Scientist: This site on a DUF1652 domain-containing protein from Pseudomonadaceae mixes methionines and aromatic rings with polar and charged groups, across helices and loops. How does a nanobody cover the oily parts while accommodating groups that need water or a hydrogen bond?

The target is: MNPPSCHDVAELLHRSYPLFDFTCDRQEDGRYLISLQSRYTSTPRTNVIGIHGNELRTDRQVRDLGMELICGLM

The starting nanobody is: QVQLVESGGGLVQAGGSLRLSCAASGFTLDSDIIAWYRQAPGKEREWVAAIFVFIDATKYADSVKGRFTISRDNAKNTVYLQMNSLKPEDTAVYYCYVLSRGKYWGQGTQVTVSA

Co-folded model of the target and the binder:
């Protein structure tokens, strides 16, 4: 199974949550770093490390993760 | 300008139900995130439930899953929190919150659940 594309993950998160800016990077151990920041409000950028590719296989999984990350910031 | 007015709080016995309302103005429904928070005496404000309007999705804190339901009525520009099977632990001031181009909070409404 191909590893999830960071470009595709970040693009889906941007399309799903237009109030936030997301980045996605694959780390040397094969896990993912996702960062996010509100576009329009003064909040610190948050980095979330150690995300397994198994949590990023489908659009639903990526969107669910995005909601979880945003709710953690709120 | 966004304005948020909560209502529907009160005193209720454990096992009972309440429906909170939040009347909103000045926000766009296309990309807003609308949420309920609560704060019990001596505790930090905590997230309870959210609507992600753009993707029409909801999410709940584990402590309220299956008991609380967040919903909205676009025609009335109002968000609701239906609270069922209430427990004394749910006692708190409940706040409506909108994340848009700014962060907007309502004044809060008290919910008290007696044993």
């Amino acid at each position: 199974m191909n590893p999830p594309s960071c470009h595709d993950v970040a693009e889906l998160l941007h399309r799903s949550y237009p109030l936030f800016d997301f980045t996605c990077d694959r780390q040397e151990d094969g896990r993912y770093l996702i960062s996010l920041q509100s576009r329009y409000t003064s909040t610190p950028r948050t980095n979330v490390i150690g995300i397994h590719g198994n949590e990023l296989r489908t659009d639903r999984q990526v969107r669910d993760l995005g909601m979880e990350l945003i709710c953690g910031l709120m | 300008q966004v304005q948020l007015v909560e209502s529907g709080g009160g005193l209720v016995q454990a096992g009972g139900s309440l429906r909170l309302s939040c009347a909103a103005s000045g926000f766009t429904l296309d990309s807003d995130i609308i949420a309920w928070y609560r704060q019990a005496p001596g505790k930090e404000r905590e997230w309870v439930a959210a609507i992600f309007v753009f993707i029409d999705a909801t999410k709940y804190a584990d402590s309220v899953k299956g008991r609380f339901t967040i919903s909205r009525d676009n025609a009335k520009n109002t968000v609701y929190l239906q609270m069922n099977s209430l427990k004394p632990e749910d006692t708190a001031v409940y706040y409506c919150y909108v994340l848009s181009r700014g962060k907007y909070w309502g004044q809060g409404t008290q919910v008290t659940v007696s044993a």

Colleague: Every structure and outcome here is computed rather than measured. Numbering runs sequentially along each chain, without an antibody scheme. Each round changes the template, meaning the best design so far.

Scientist: With threonine in place of Phe54 in CDR2 and glutamine in place of Lys103 in CDR3, is the binder a weaker or stronger partner?

Colleague: Stronger, by prediction, so this becomes the template. Threonine keeps the ring's contact with target Pro18 and adds Ser16, while glutamine meets target Thr41 as lysine does. Binder Leu99 also gains target Leu19. Neither change can take the credit alone.

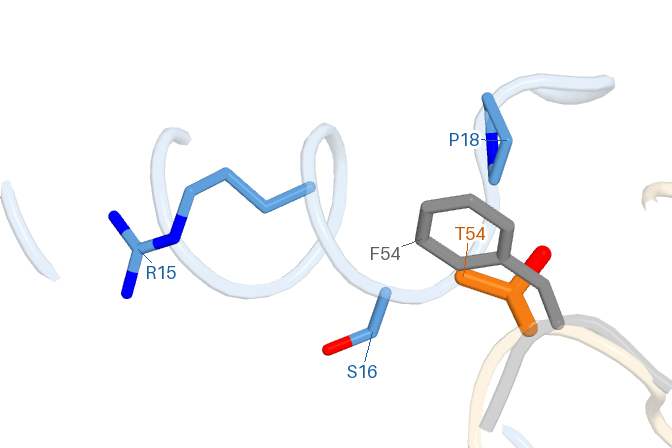
Threonine in place of Phe54 near target Arg15, Ser16 and Pro18, with the old side chain gray, the new orange and the target blue. The close-ups each come from a single predicted structure, whose polar contacts are dashed; the text counts only contacts that most of the models share.

Scientist: What happens to affinity with tyrosine in place of Phe52 in CDR2 and aspartate in place of Leu99 in CDR3?

Colleague: Predicted affinity falls sharply, and the template stays. Phe52 lies against target Tyr17, Met67, Ile70 and Cys71, and Leu99 against target Leu19 and Phe20. The variant cannot be placed reliably, perhaps because both changes bring polar groups to oily surfaces.

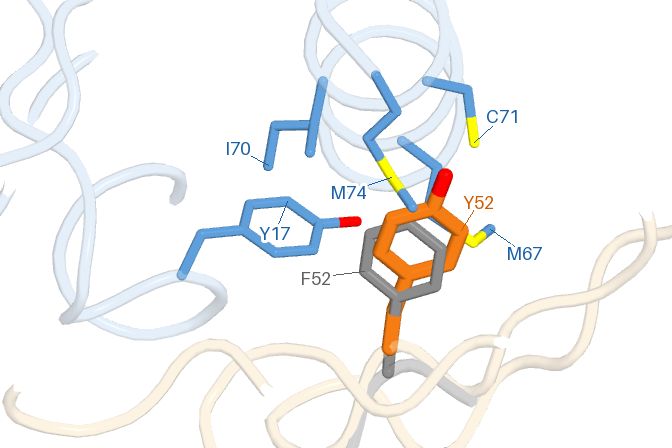
Tyrosine in place of Phe52, overlaid on the template's pose beside target Tyr17, Met67, Ile70, Cys71 and Met74.

Scientist: Do isoleucine in place of Asp32 in CDR1 and proline in place of Thr54 improve recognition?

Colleague: No, modelled recognition worsens greatly. In the template, Asp32 grazes target Leu19, and Thr54 meets target Ser16 and Pro18. No trustworthy arrangement emerges for the variant. Proline may distort CDR2 by restricting its backbone, but its effect isn't isolated.

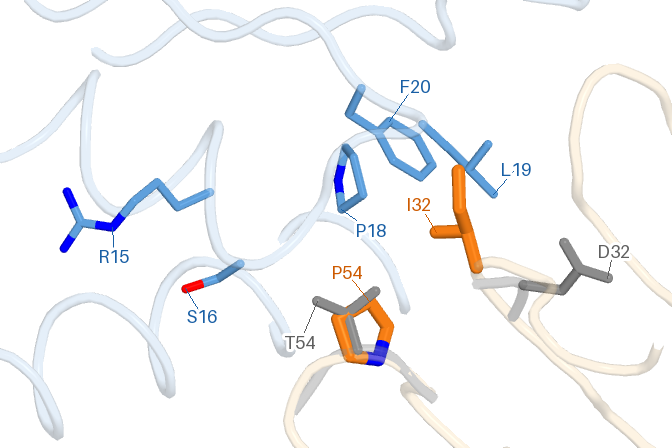
Proline in place of Thr54 and isoleucine in place of Asp32, overlaid on the template's pose near target Ser16, Pro18 and Leu19.

Scientist: Is valine in place of Thr54, with glycine in place of Gln103, better, worse or the same for binding?

Colleague: Worse, the prediction says. Valine has a methyl where threonine has a hydroxyl, and it keeps target Pro18 but loses Ser16. Glycine only skims target Tyr40 and Thr41. Binder Gly102 gains a backbone hydrogen bond with Tyr40 and binder Ile33 reaches target Leu19, but binder Arg101 leaves Tyr40. The gains apparently don't cover the losses.

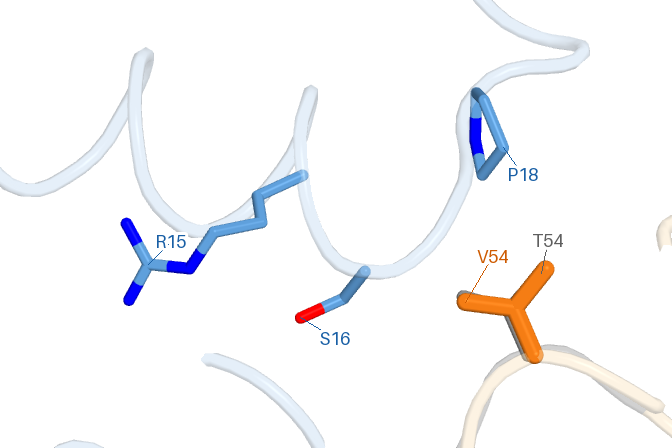
Valine in place of Thr54 near target Arg15, Ser16 and Pro18.

Scientist: Do histidine in place of Asp32 and isoleucine in place of Thr54 sacrifice binding strength?

Colleague: Yes, a great deal of predicted strength is lost. The original residues sit by target Leu19, Ser16 and Pro18, but the variant's placement is too uncertain for contacts to explain the loss.

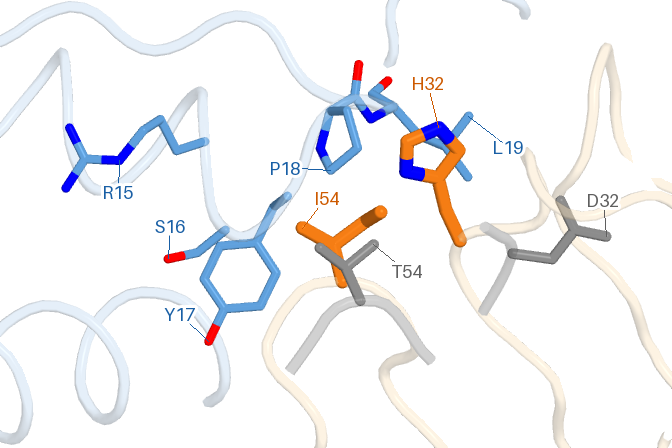
Isoleucine in place of Thr54 and histidine in place of Asp32, overlaid on the template's pose near target Ser16, Pro18 and Leu19.

Scientist: Does glutamate in place of Arg101 in CDR3 make a weaker or stronger partner?

Colleague: Apparently neither, as modelled, so arginine stays. Both rest against target Tyr40, which suggests that the sign of the charge matters little here.

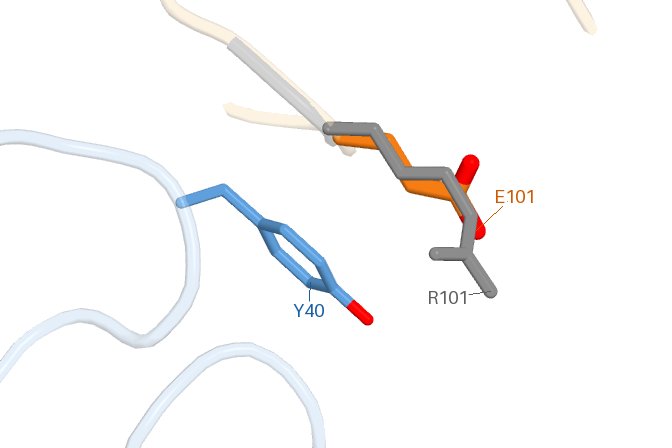
Glutamate in place of Arg101 beside target Tyr40.

Scientist: How does affinity respond to leucine in place of Ile33 in CDR1 and phenylalanine in place of Ile55 in CDR2?

Colleague: Computed affinity drops steeply. Ile33 touches target Phe20 and Met74, whereas leucine only brushes Leu19 and Ile70. Phenylalanine keeps target Ser16 and Tyr17 but loses Met67. Binder Thr54, Ala57 and Lys59 also lose target Pro18, Met67 and Cys71, respectively. Both replacements are hydrophobic, so shape is the likely problem.

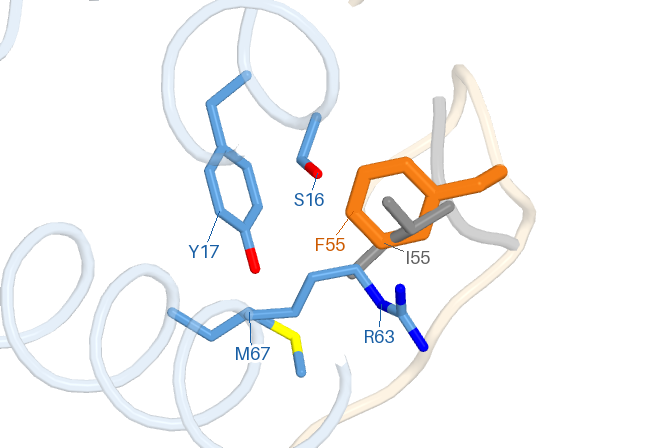
Phenylalanine in place of Ile55 near target Ser16, Tyr17, Arg63 and Met67.

Scientist: Is recognition improved by asparagine in place of Leu99 and glutamate in place of Ser100, both in CDR3?

Colleague: No, it is predicted to be far poorer. Asparagine retains target Leu19 but loses Phe20. Serine lightly touches target Leu19 and Tyr40, while glutamate finds no lasting contact. Uncovering Phe20 plausibly contributes, though the added charge might too.

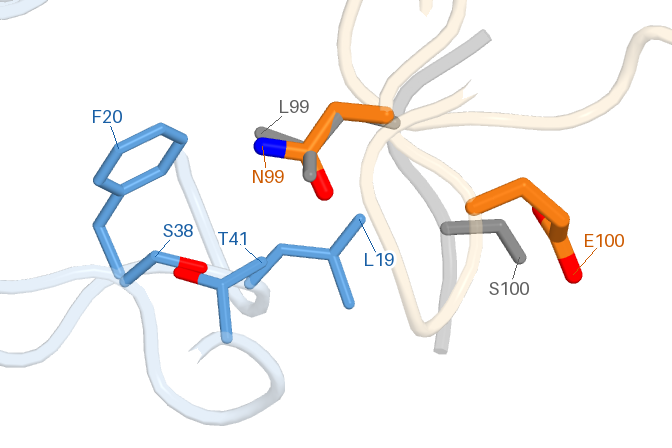
Asparagine in place of Leu99 and glutamate in place of Ser100 near target Leu19, Phe20, Ser38 and Thr41.

Scientist: How does lysine in place of Phe52, with leucine in place of Lys59 in CDR2, compare with the template?

Colleague: Far worse in predicted binding, with no dependable bound structure. A charge replaces the ring that meets target Tyr17, Met67, Ile70 and Cys71, and leucine cannot form Lys59's salt bridge to target Glu68. Either could be costly.

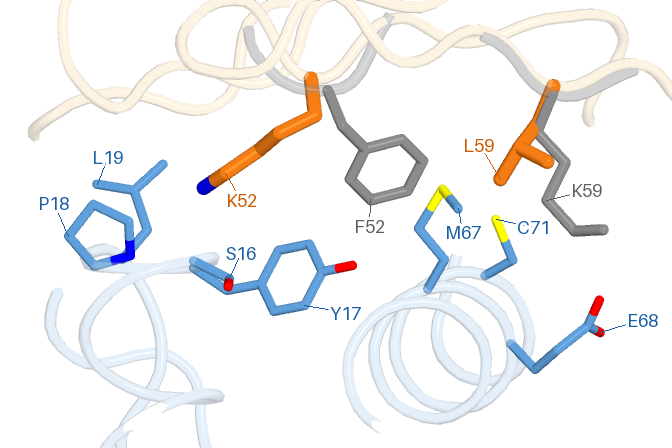
Lysine in place of Phe52 and leucine in place of Lys59, overlaid on the template's pose near target Tyr17, Met67, Glu68 and Cys71.

Scientist: Does tyrosine in place of Phe52, on its own, sacrifice strength?

Colleague: Yes, the expected loss is large. Tyrosine keeps target Tyr17, Met67 and Ile70, adds Pro18 and Phe20, and hydrogen bonds to the Leu19 backbone. However, it leaves target Cys71, and binder Thr54 loses Pro18. Accommodating the hydroxyl seems to disturb the fit more than the new bond repays.

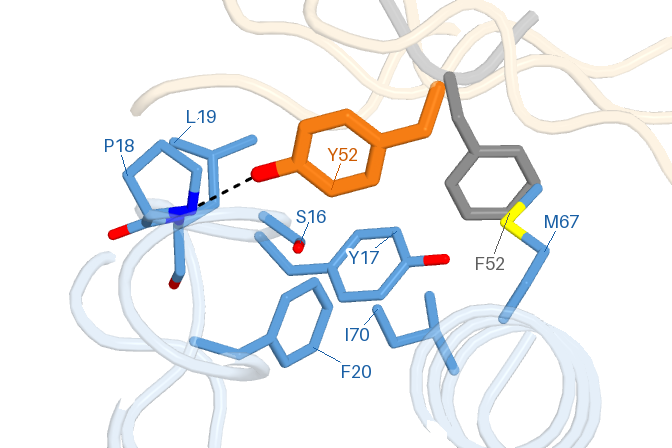
Tyrosine in place of Phe52 among target Tyr17, Pro18, Leu19, Phe20, Met67 and Ile70.

Scientist: Is the binder weaker or stronger with tryptophan in place of Arg101?

Colleague: Weaker, it appears from the prediction. Both side chains contact target Tyr40, so the contacts don't explain it. A bulky, rigid ring may settle less easily than a flexible chain.

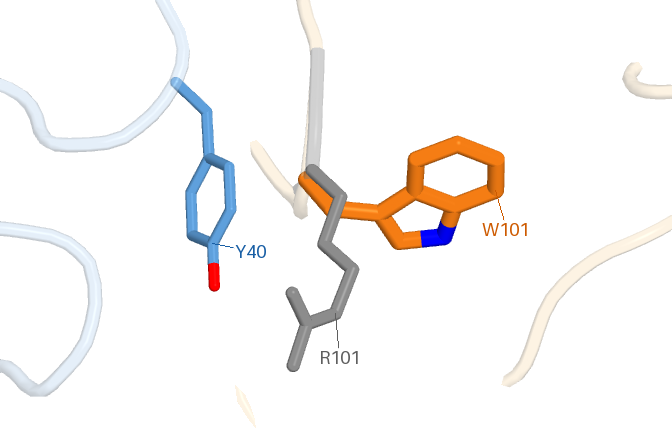
Tryptophan in place of Arg101 beside target Tyr40.

Scientist: What does methionine in place of Ala50 in CDR2 do to affinity?

Colleague: Predicted affinity rises, and the change joins the template. Alanine scarcely reaches target Met74, whereas methionine nestles against it, although the binder's framework Tyr37 loses its own contact there. The longer, flexible, nonpolar chain probably fills spare room.

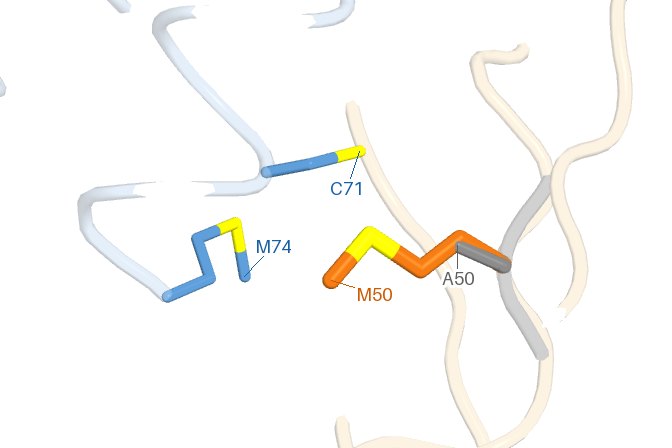
Methionine in place of Ala50 near target Cys71 and Met74.

Scientist: Does valine in place of Ile55 confer improved recognition?

Colleague: Yes, modelled recognition improves, and valine is carried forward. One carbon smaller, it still meets target Ser16 and Tyr17. Binder Thr54 now hydrogen bonds to the Ser16 backbone instead of simply touching that residue, so the trim may let the loop settle better.

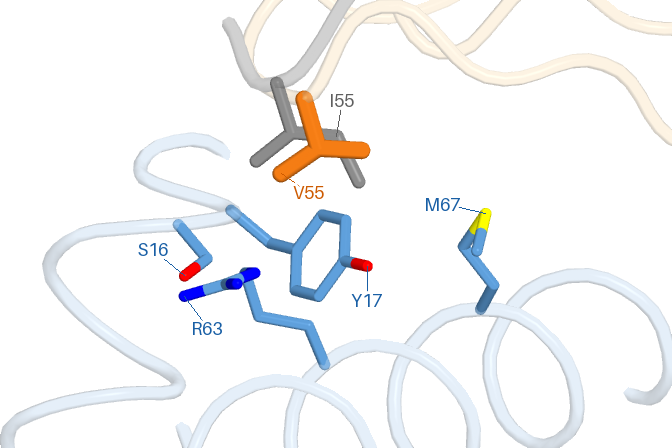
Valine in place of Ile55 near target Ser16, Tyr17, Arg63 and Met67.

Scientist: Is lysine in place of Arg101 better, worse or the same?

Colleague: About the same in computed binding, so arginine remains. Lysine is also long, flexible and positive, and it preserves the contact with target Tyr40.

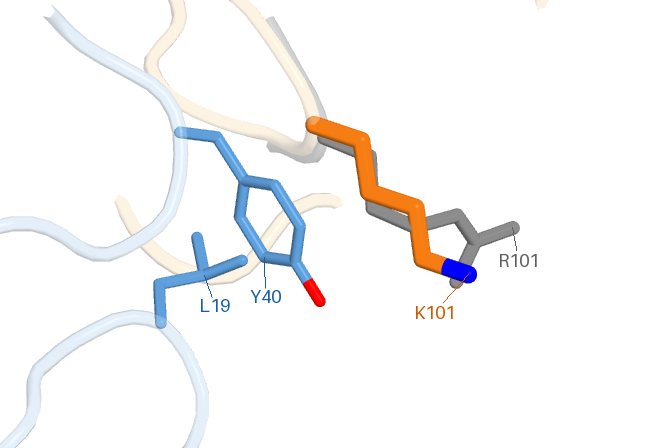
Lysine in place of Arg101 near target Leu19 and Tyr40.

Scientist: Does phenylalanine in place of Tyr97 in CDR3 cost binding strength?

Colleague: No, predicted strength is roughly preserved, and the template is unchanged. Either ring leans on target Met74, so the hydroxyl looks dispensable, though binder Asp32 loses contact with target Leu19.

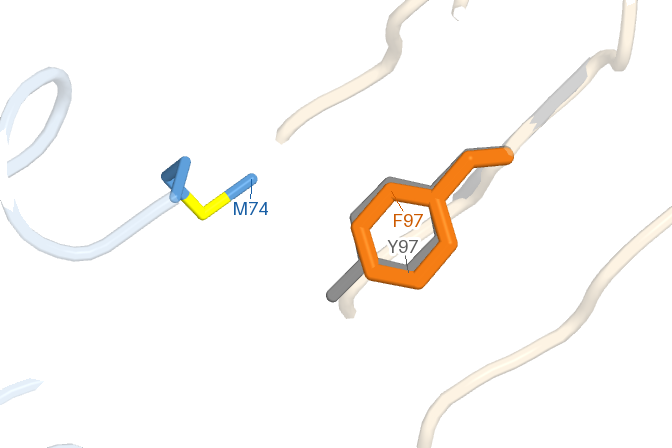
Phenylalanine in place of Tyr97 beside target Met74.

Scientist: Does histidine in place of Met50 give a weaker or stronger partner?

Colleague: Much weaker, by prediction, so methionine stays. It lies against target Cys71 and Met74, while the histidine variant has no reliable placement. A rigid, polar ring probably suits that sulfur-rich surface poorly.

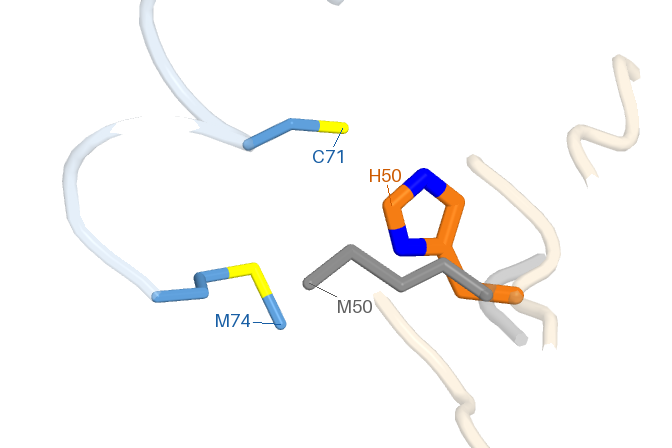
Histidine in place of Met50 near target Cys71 and Met74.

Scientist: Which design is best overall?

Colleague: The one carrying Met50, Thr54, Val55 and Gln103. It is predicted to bind far better than the start, with a confidently modelled interface.

Its sequence is: QVQLVESGGGLVQAGGSLRLSCAASGFTLDSDIIAWYRQAPGKEREWVAMIFVTVDATKYADSVKGRFTISRDNAKNTVYLQMNSLKPEDTAVYYCYVLSRGQYWGQGTQVTVSA

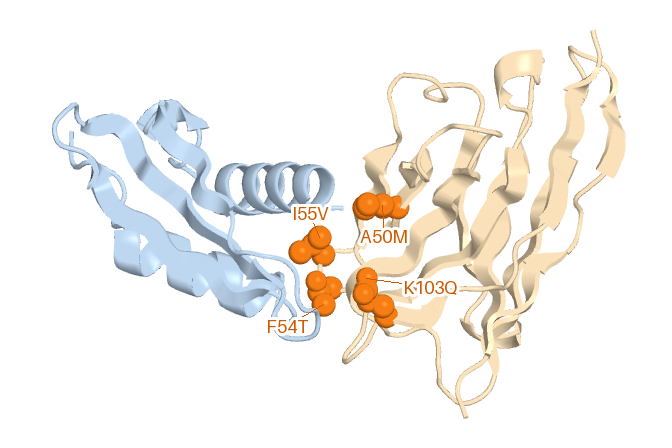
The final complex, with the target pale blue, the binder pale orange and side chains that differ from the start as orange spheres.

Scientist: What does this target want from a binder?

Colleague: The predictions favor a closely fitted nonpolar center. Binder Phe52 covers target Tyr17, Met67, Ile70 and Cys71. Flexible Met50 and framework Trp47 meet target Cys71 and Met74, with an aromatic ring at binder position 97 also on Met74. The binder's aliphatic Ile33 and Leu99 cover target Phe20.

Around that center, they favor compact Val55 beside Thr54, which bonds to the target's Ser16 backbone, while binder Lys59 pairs with target Glu68 and binder Gln103 meets target Thr41. Binder position 101 accepts flexible side chains of either charge.

Single changes argue against tyrosine at binder position 52, histidine at 50 and tryptophan at 101. Polar residues at 99, extra bulk at 55 and replacements for Thr54 also look unfavorable, though that evidence comes only from paired changes.